# Designing a nanobody against an antibiotic biosynthesis monooxygenase

A leucine projecting from a helix is the landmark of this site on the target, an antibiotic biosynthesis monooxygenase from Pseudomonadota. The binder is a nanobody of 116 residues. Every structure and every effect on binding described here is computed, not measured.

Target sequence: MFLAMNRFQVIKDKAGDFEAMWLGRDSDLPNNPGFVEFRLLRGPEHEDYILYASHTFWESEADFVTWTKSESFRKAHKNAGKASDPVTIGHPNFESFETLQTIGKSGG

Starting nanobody: QLQLVESGGGLVQAGGSLRLSCTASGSVLVMGWFRQGPGKEREFVAYIWIESGRIYYADSVKGRFTISRDNAKNTLYLQMNSLKSEDTAVYYCAARDESYSFKAVWGKGTRVTVSS

In silico complex, binder last:
Amino acid sequence: MFLAMNRFQVIKDKAGDFEAMWLGRDSDLPNNPGFVEFRLLRGPEHEDYILYASHTFWESEADFVTWTKSESFRKAHKNAGKASDPVTIGHPNFESFETLQTIGKSGG
Amino acid sequence: QLQLVESGGGLVQAGGSLRLSCTASGSVLVMGWFRQGPGKEREFVAYIWIESGRIYYADSVKGRFTISRDNAKNTLYLQMNSLKSEDTAVYYCAARDESYSFKAVWGKGTRVTVSS
Repeated sequence: MFLAMNRFQVIKDKAGDFEAMWLGRDSDLPNNPGFVEFRLLRGPEHEDYILYASHTFWESEADFVTWTKSESFRKAHKNAGKASDPVTIGHPNFESFETLQTIGKSGG
Repeated sequence: QLQLVESGGGLVQAGGSLRLSCTASGSVLVMGWFRQGPGKEREFVAYIWIESGRIYYADSVKGRFTISRDNAKNTLYLQMNSLKSEDTAVYYCAARDESYSFKAVWGKGTRVTVSS
């Protein structure tokens, strides 16, 4: 499995606006080949921002790369970084990870 | 599939109060209110993350609107006080469940009209 992660430095008094963008957002991301799971995460509070992250799991890096070339990707990233009333400090930091091990809950 | 039913809209004079409710048919992760005024884009009003209880309000309604929840009835309330003409809108309940769909579930909306 391949993890694509964006880390967002969200302006503290804009946290509600940031989360609302995700609550009201529709996306065809789950319909793309190789998509596994999406998670929006609220992280720790720092002096000047609250850390948020998006985790998108793919069956393979190739599936992720295919998605980045799709109309689905362009539509999801339209006007990125051009907001006149920004909720984040700067651009998101993108990081990617190859999964080496997955251990599930015991049972069943 | 998850369904949301709003109620409580109506006509009210400026300075008055109104209480909206939204009942969910199943489990939700986050639930709240958006509104759309005449000729305007939909904007967030208030919402709550169910597990943590964390609540957010839009700046335009802070101090006037209050969210509360009845867990036994799976119902979210929006108490709207000190209403202004700018609050005139269709109010939509919105939620996300734990499905793999990247789509919010929306109620049909309830109209609030604030007259002078």

Residues are numbered sequentially along each chain, not by an antibody scheme. The leucine is Leu23, and its helix also presents Gly16, Glu19, Ala20 and Trp22. A loop through Arg25, Asp26 and Ser27 follows, while Arg42 lies on a nearby strand. Each variant is made from the baseline, the best design so far, which is initially the starting nanobody. All mutations are in the binder.

1. Does mutating Val30 to Ile and Arg96 to Lys damage binding to the target? Result: It doesn't; predicted binding is stable. Ile30 rests against target Leu23 as valine does. Lys96 also touches Leu23 and keeps the hydrogen bonds to the target backbone at Trp22 and Arg25, though not at Leu23. These conservative replacements seem to preserve the essential chemistry, and the baseline stays as it is.

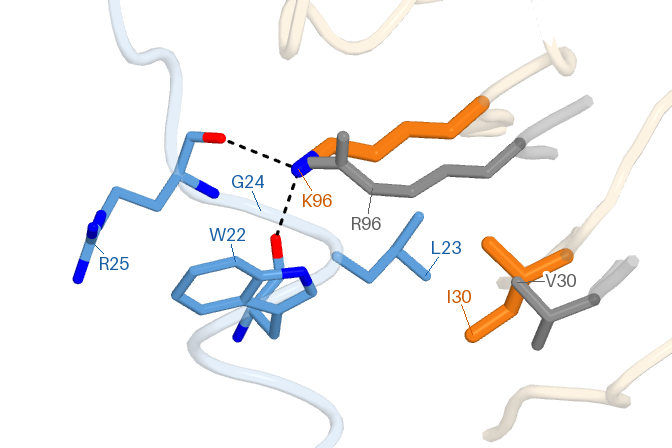
Val30 to Ile and Arg96 to Lys, with old side chains in gray, new ones in orange, and target Trp22, Leu23, Gly24 and Arg25 in blue. Only one of the repeated predictions is pictured each time, with dashes for its possible hydrogen bonds; the text goes by what most predictions agree on, which may be fewer bonds.

2. Following mutation of Phe102 to Val, how does the binder compare with the baseline? Result: It is predicted to bind comparably. Phenylalanine reaches target Trp22, Ser27, Leu29, Pro30 and Phe38, whereas valine reaches only Ser27 and Pro30. The backbone-to-backbone hydrogen bond with Ser27 survives, and the large ring appears dispensable. The mutation is not kept.

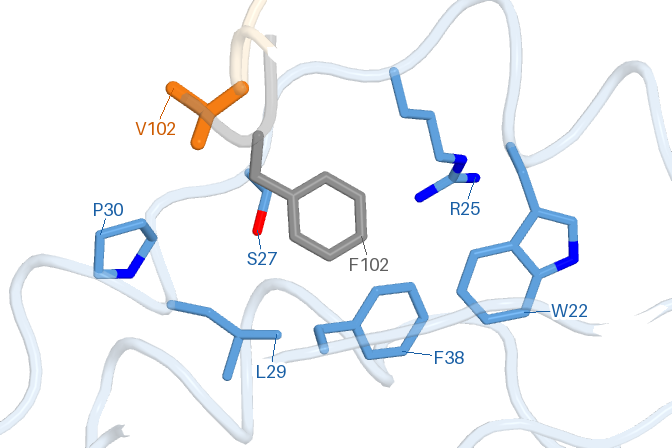
Phe102 to Val beside target Trp22, Ser27, Leu29, Pro30 and Phe38.

3. Where does the variant with Arg96 to Val and Phe102 to Lys stand relative to the baseline? Result: Level with it in predicted binding. Neither new residue holds a steady contact with the target. Elsewhere, binder Phe34 moves from target Leu23 to Gly24, and binder Trp49 meets Leu23. A shifted pose may compensate, but the contacts do not really explain the tolerance. The baseline is unchanged.

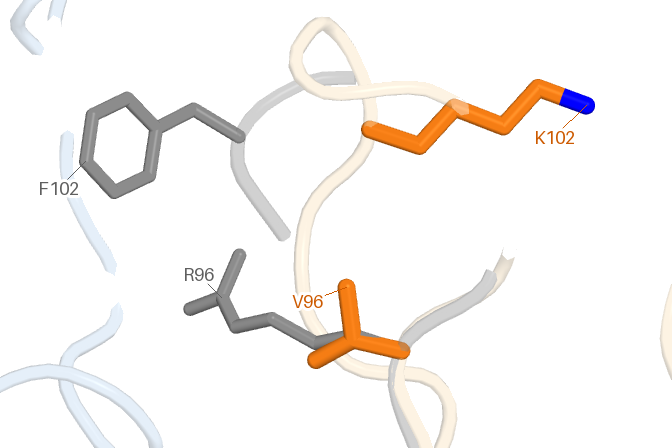
Arg96 to Val and Phe102 to Lys, with the old binder laid onto the new pose and no target residue near enough to draw.

4. Does mutating Arg54 to Tyr harm binding? Result: It does; predicted binding suffers. Arg54 lies against target Arg42, so removing one of these neighbouring positive charges might look helpful. However, the variant cannot be placed reliably on the target, which leaves the cause of the loss uncertain. Arg54 stays.

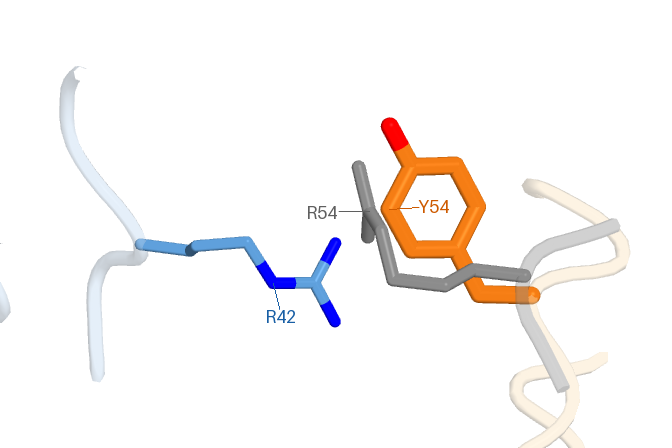
Arg54 to Tyr beside target Arg42.

5. With Tyr100 to Val and Ala104 to Thr, how does the binder compare with the baseline? Result: It is predicted to bind better. Position 100 only grazes target Pro30 before and after. Thr104 keeps its backbone hydrogen bond to target Asp26 and adds a bond to the backbone of Leu23, a link that binder Arg96 gives up. Threonine's hydroxyl plausibly suits this exposed backbone, although neither mutation is tested alone. Both enter the baseline.

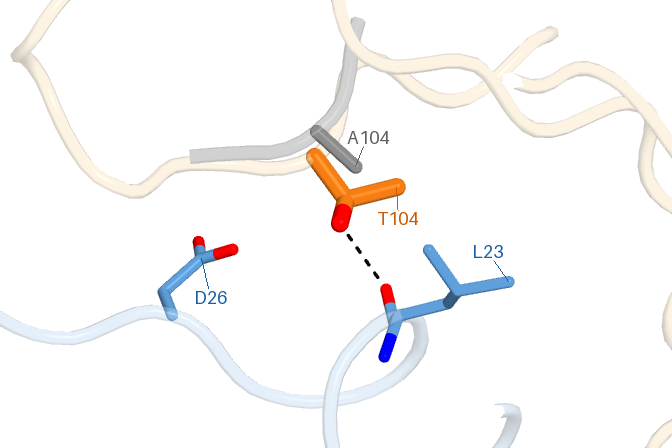
Ala104 to Thr with target Leu23 and Asp26.

6. Where does pairing Arg54 to Tyr with Arg96 to Tyr leave the binder? Result: Far behind the baseline in predicted binding. Tyr54 only brushes target Arg42, while Tyr96 scarcely reaches Leu23 and loses the hydrogen bonds to the Trp22 and Arg25 backbone. Binder Trp49 also loses its bond to target Glu19. A rigid ring may be a poor substitute for a long, flexible hydrogen-bond donor at 96, but Tyr54 is already unfavorable alone. Both mutations are dropped.

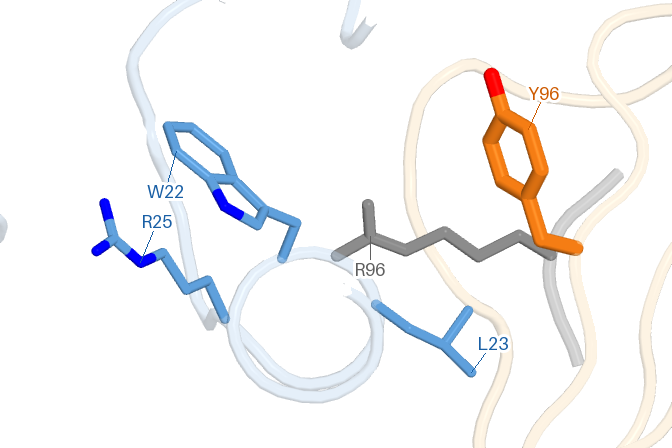
Arg96 to Tyr with target Trp22, Leu23 and Arg25.

7. Is binding damaged by mutating Tyr47 to Ile? Result: It isn't; predicted binding improves. Tyrosine at this framework position lies along target Gly16, Glu19, Ala20 and Leu23 and hydrogen-bonds to the Gly16 backbone. Isoleucine touches only Glu19 and Ala20, yet binder Phe34 now reaches Ala20 and binder Thr104 settles against Leu23. The smaller hydrophobic side chain may let its neighbours fit the helix more closely. Ile47 joins the baseline.

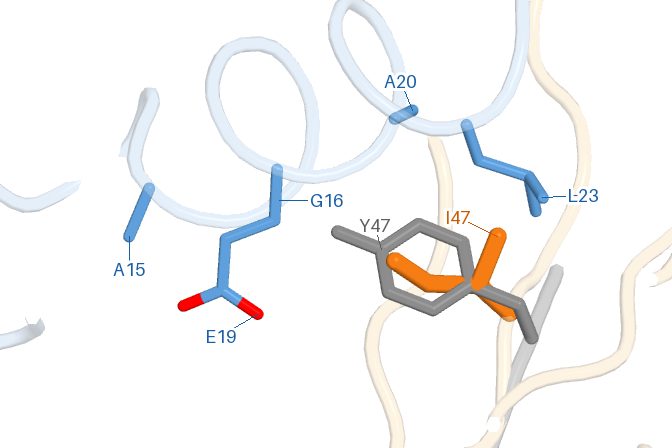
Tyr47 to Ile with target Ala15, Gly16, Glu19, Ala20 and Leu23.

8. Following Tyr56 to Arg and Phe102 to Gln, how does binding compare with the baseline? Result: It is predicted to be worse. Arg56 replaces a hydrogen bond to target Glu19 with a salt bridge, but loses Ala15 and brings positive charge close to Arg42. Gln102 retains only the backbone bond with target Ser27 and contact with Pro30. Repulsion or lost packing could outweigh the salt bridge, though the two mutations cannot be separated. Neither is kept.

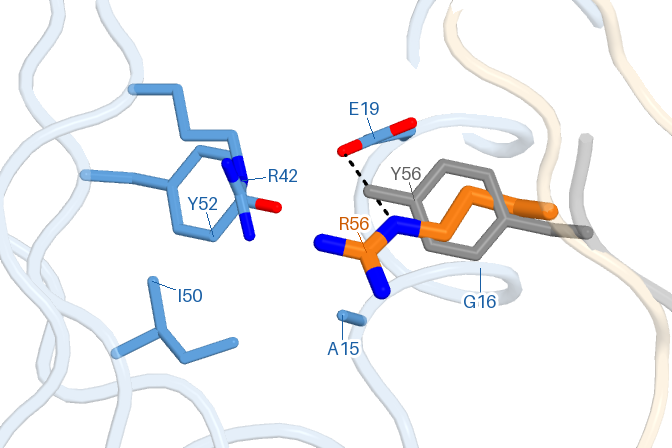
Tyr56 to Arg among target Ala15, Gly16, Glu19, Arg42 and Tyr52.

9. Where does the variant with Met31 to Glu and Arg96 to Val stand? Result: Far behind the baseline in modelled binding. Position 31 has only marginal contact with target Leu23 either way. Valine's side chain cannot donate hydrogen bonds, so the links from 96 to the target backbone vanish. The bonds from binder Phe102 to target Ser27 and from binder Thr104 to target Asp26 go too. A loosened grip on the loop is a likely cause, though the new charge at 31 may contribute. Both mutations are discarded.

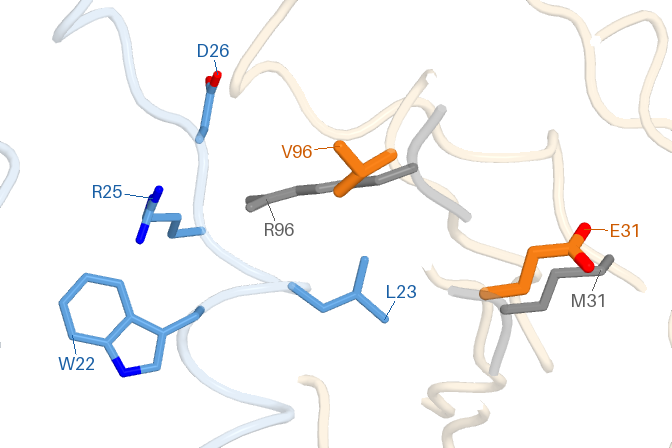
Met31 to Glu and Arg96 to Val with target Trp22, Leu23, Arg25 and Asp26.

10. Does Val30 to Ile on its own weaken binding? Result: It doesn't; computed binding holds steady. Either side chain makes hydrophobic contact with target Leu23, and the extra carbon finds no new partner. The baseline keeps Val30.

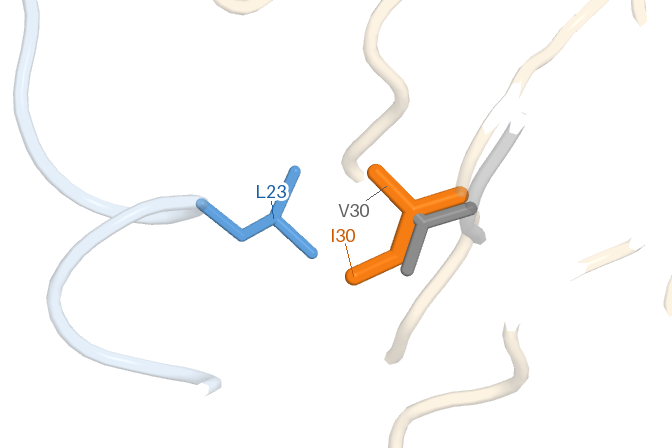
Val30 to Ile beside target Leu23.

11. After mutation of Phe102 to His, how does the binder compare with the baseline? Result: It is expected to bind about as well. Histidine keeps the backbone bond with target Ser27 and touches Ser27 and Pro30, but gives up Trp22, Leu29 and Phe38. As with valine here, the wider hydrophobic contact seems to add little. The mutation is not adopted.

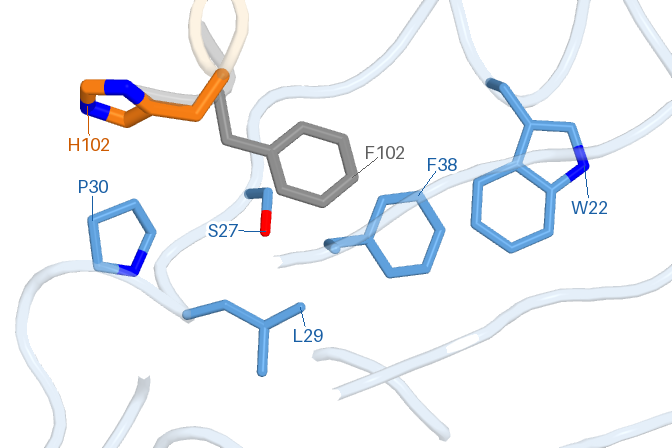
Phe102 to His with target Trp22, Ser27, Leu29, Pro30 and Phe38.

12. Where do Arg96 to His and Val100 to Tyr place the binder? Result: Behind the baseline in predicted binding. His96 still lies against target Leu23 but makes no hydrogen bonds to the Trp22 and Arg25 backbone, probably because it is too short. The restored Tyr100 has no lasting target contact, although an indirect effect cannot be excluded. Neither mutation is carried forward.

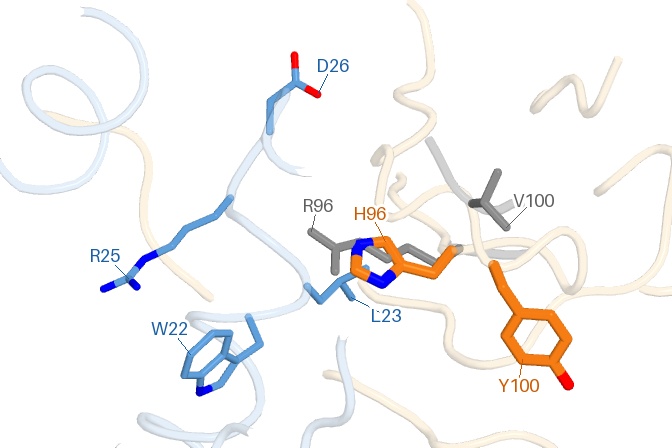
Arg96 to His and Val100 to Tyr with target Trp22, Leu23, Arg25 and Asp26.

13. Does combining Arg96 to Lys with Phe102 to His damage binding? Result: It doesn't; predicted binding improves. Lys96 preserves the contact with target Leu23 and the bonds to the Trp22 and Arg25 backbone. His102 keeps the backbone bond with target Ser27 and touches Pro30, while binder Ile47 gains contact with Leu23. Each mutation has appeared in an earlier variant without benefit, so the gain may depend on the combination or its surroundings; the contacts do not settle this. Both enter the baseline.

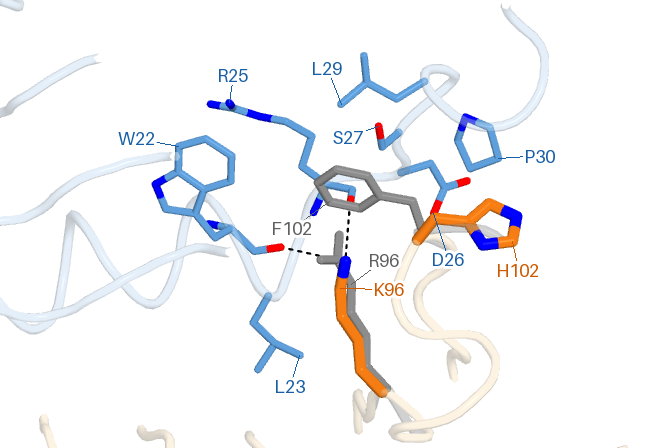
Arg96 to Lys and Phe102 to His with target Trp22, Leu23, Arg25, Ser27 and Pro30.

14. Following Gly32 to Val and Thr104 to Met, how does the binder fare against the baseline? Result: It is predicted to bind worse. Met104 still touches target Leu23, but the hydrogen bonds to the Leu23 backbone and Asp26 disappear. Position 32 trades a faint contact with Leu23 for one with Ala20, and binder Phe34 loses Leu23 and Gly24. Lost bonds or added bulk may be responsible, and new salt bridges elsewhere apparently do not compensate. Both mutations are dropped.

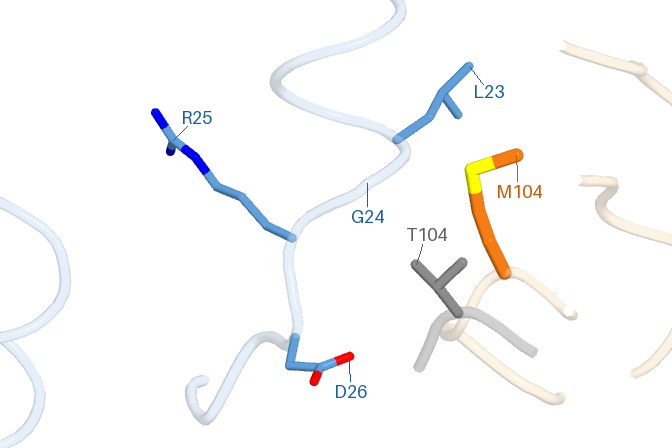
Thr104 to Met with target Leu23, Gly24, Arg25 and Asp26.

15. Where does the Val28 to Thr variant stand relative to the baseline? Result: Level with it, by prediction. Neither residue engages the target consistently, so a similarly shaped but more polar side chain presumably has little to alter. Val28 remains.

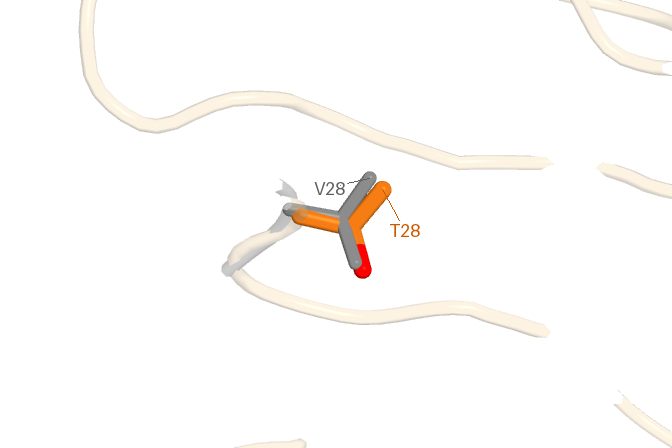
Val28 to Thr, with no target residue close enough to show.

16. Does Val30 to Ile impair binding now that Lys96 and His102 are present? Result: It doesn't; predicted binding is stable. Ile30 meets target Leu23 just as valine does. Binder Ala94 also comes into contact with that leucine, with no clear benefit, and the baseline is unchanged.

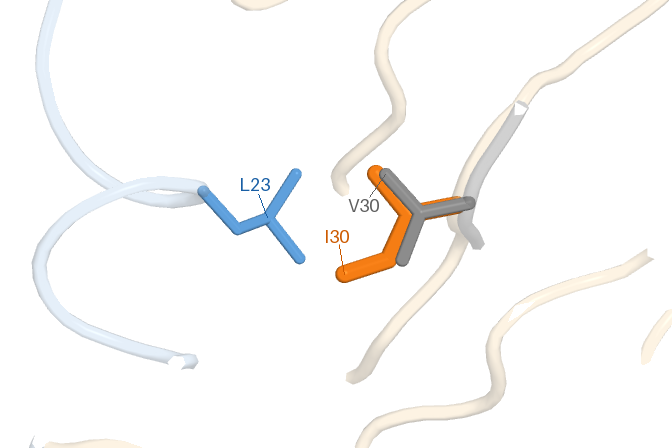
Val30 to Ile next to target Leu23.

17. Following mutation of Tyr56 to Trp, how does the binder compare with the baseline? Result: It is predicted to bind comparably. Both residues cover target Ala15, Gly16 and Glu19 and hydrogen-bond to Glu19. Either aromatic ring carrying a donor seems able to fill this role. Tyr56 is retained.

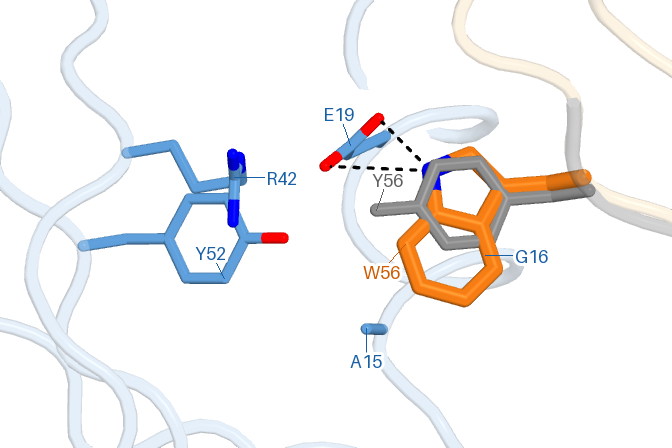
Tyr56 to Trp with target Ala15, Gly16, Glu19, Arg42 and Tyr52.

The best design overall is variant 13, which carries Tyr47 to Ile, Arg96 to Lys, Tyr100 to Val, Phe102 to His and Ala104 to Thr. It is predicted to bind far better than the starting nanobody, with moderate confidence in the modelled interface.

Final nanobody: QLQLVESGGGLVQAGGSLRLSCTASGSVLVMGWFRQGPGKEREFVAIIWIESGRIYYADSVKGRFTISRDNAKNTLYLQMNSLKSEDTAVYYCAAKDESVSHKTVWGKGTRVTVSS

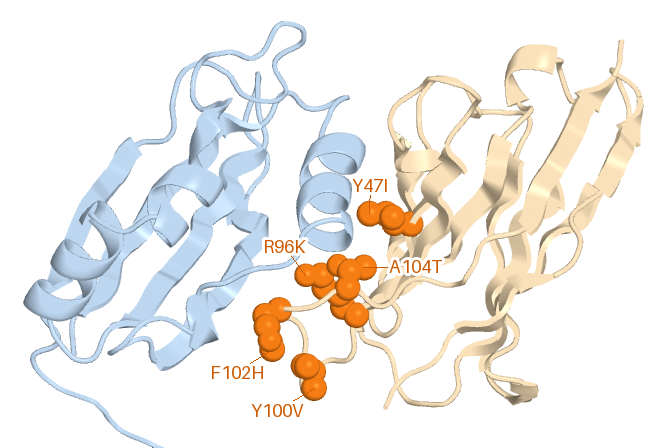
The whole final complex, with the target in pale blue, the binder in pale orange and the side chains that differ from the start as orange spheres.

The predictions favor a binder that surrounds the target helix with hydrophobic side chains and hydrogen-bonds to the loop beyond it. Binder Val30, Phe34 and Ile47 gather around target Leu23, while binder Phe44 covers the helix near Gly16 and Ala20. Isoleucine is preferred to tyrosine at 47, and enlarging position 30 to isoleucine brings no gain.

Along the loop, the predictions favor a long, flexible donor at binder position 96, either lysine or arginine, and a small hydroxyl-bearing threonine at 104, although the evidence for both comes from paired mutations. Position 102 usually bonds to target Ser27 through its backbone and tolerates several side chains, with histidine doing best in the company of Lys96. Near target Glu19, aromatic donors fit well: tryptophan at 49, and tyrosine or tryptophan at 56.

The same predictions argue against tyrosine at 54. They also discourage tyrosine, histidine or valine at 96, though valine is tolerated in one variant with rearranged contacts. Arginine at 56, glutamate at 31, valine at 32 and methionine at 104 each appear only in a poorer double mutant, so they merit caution even though their individual costs are unknown.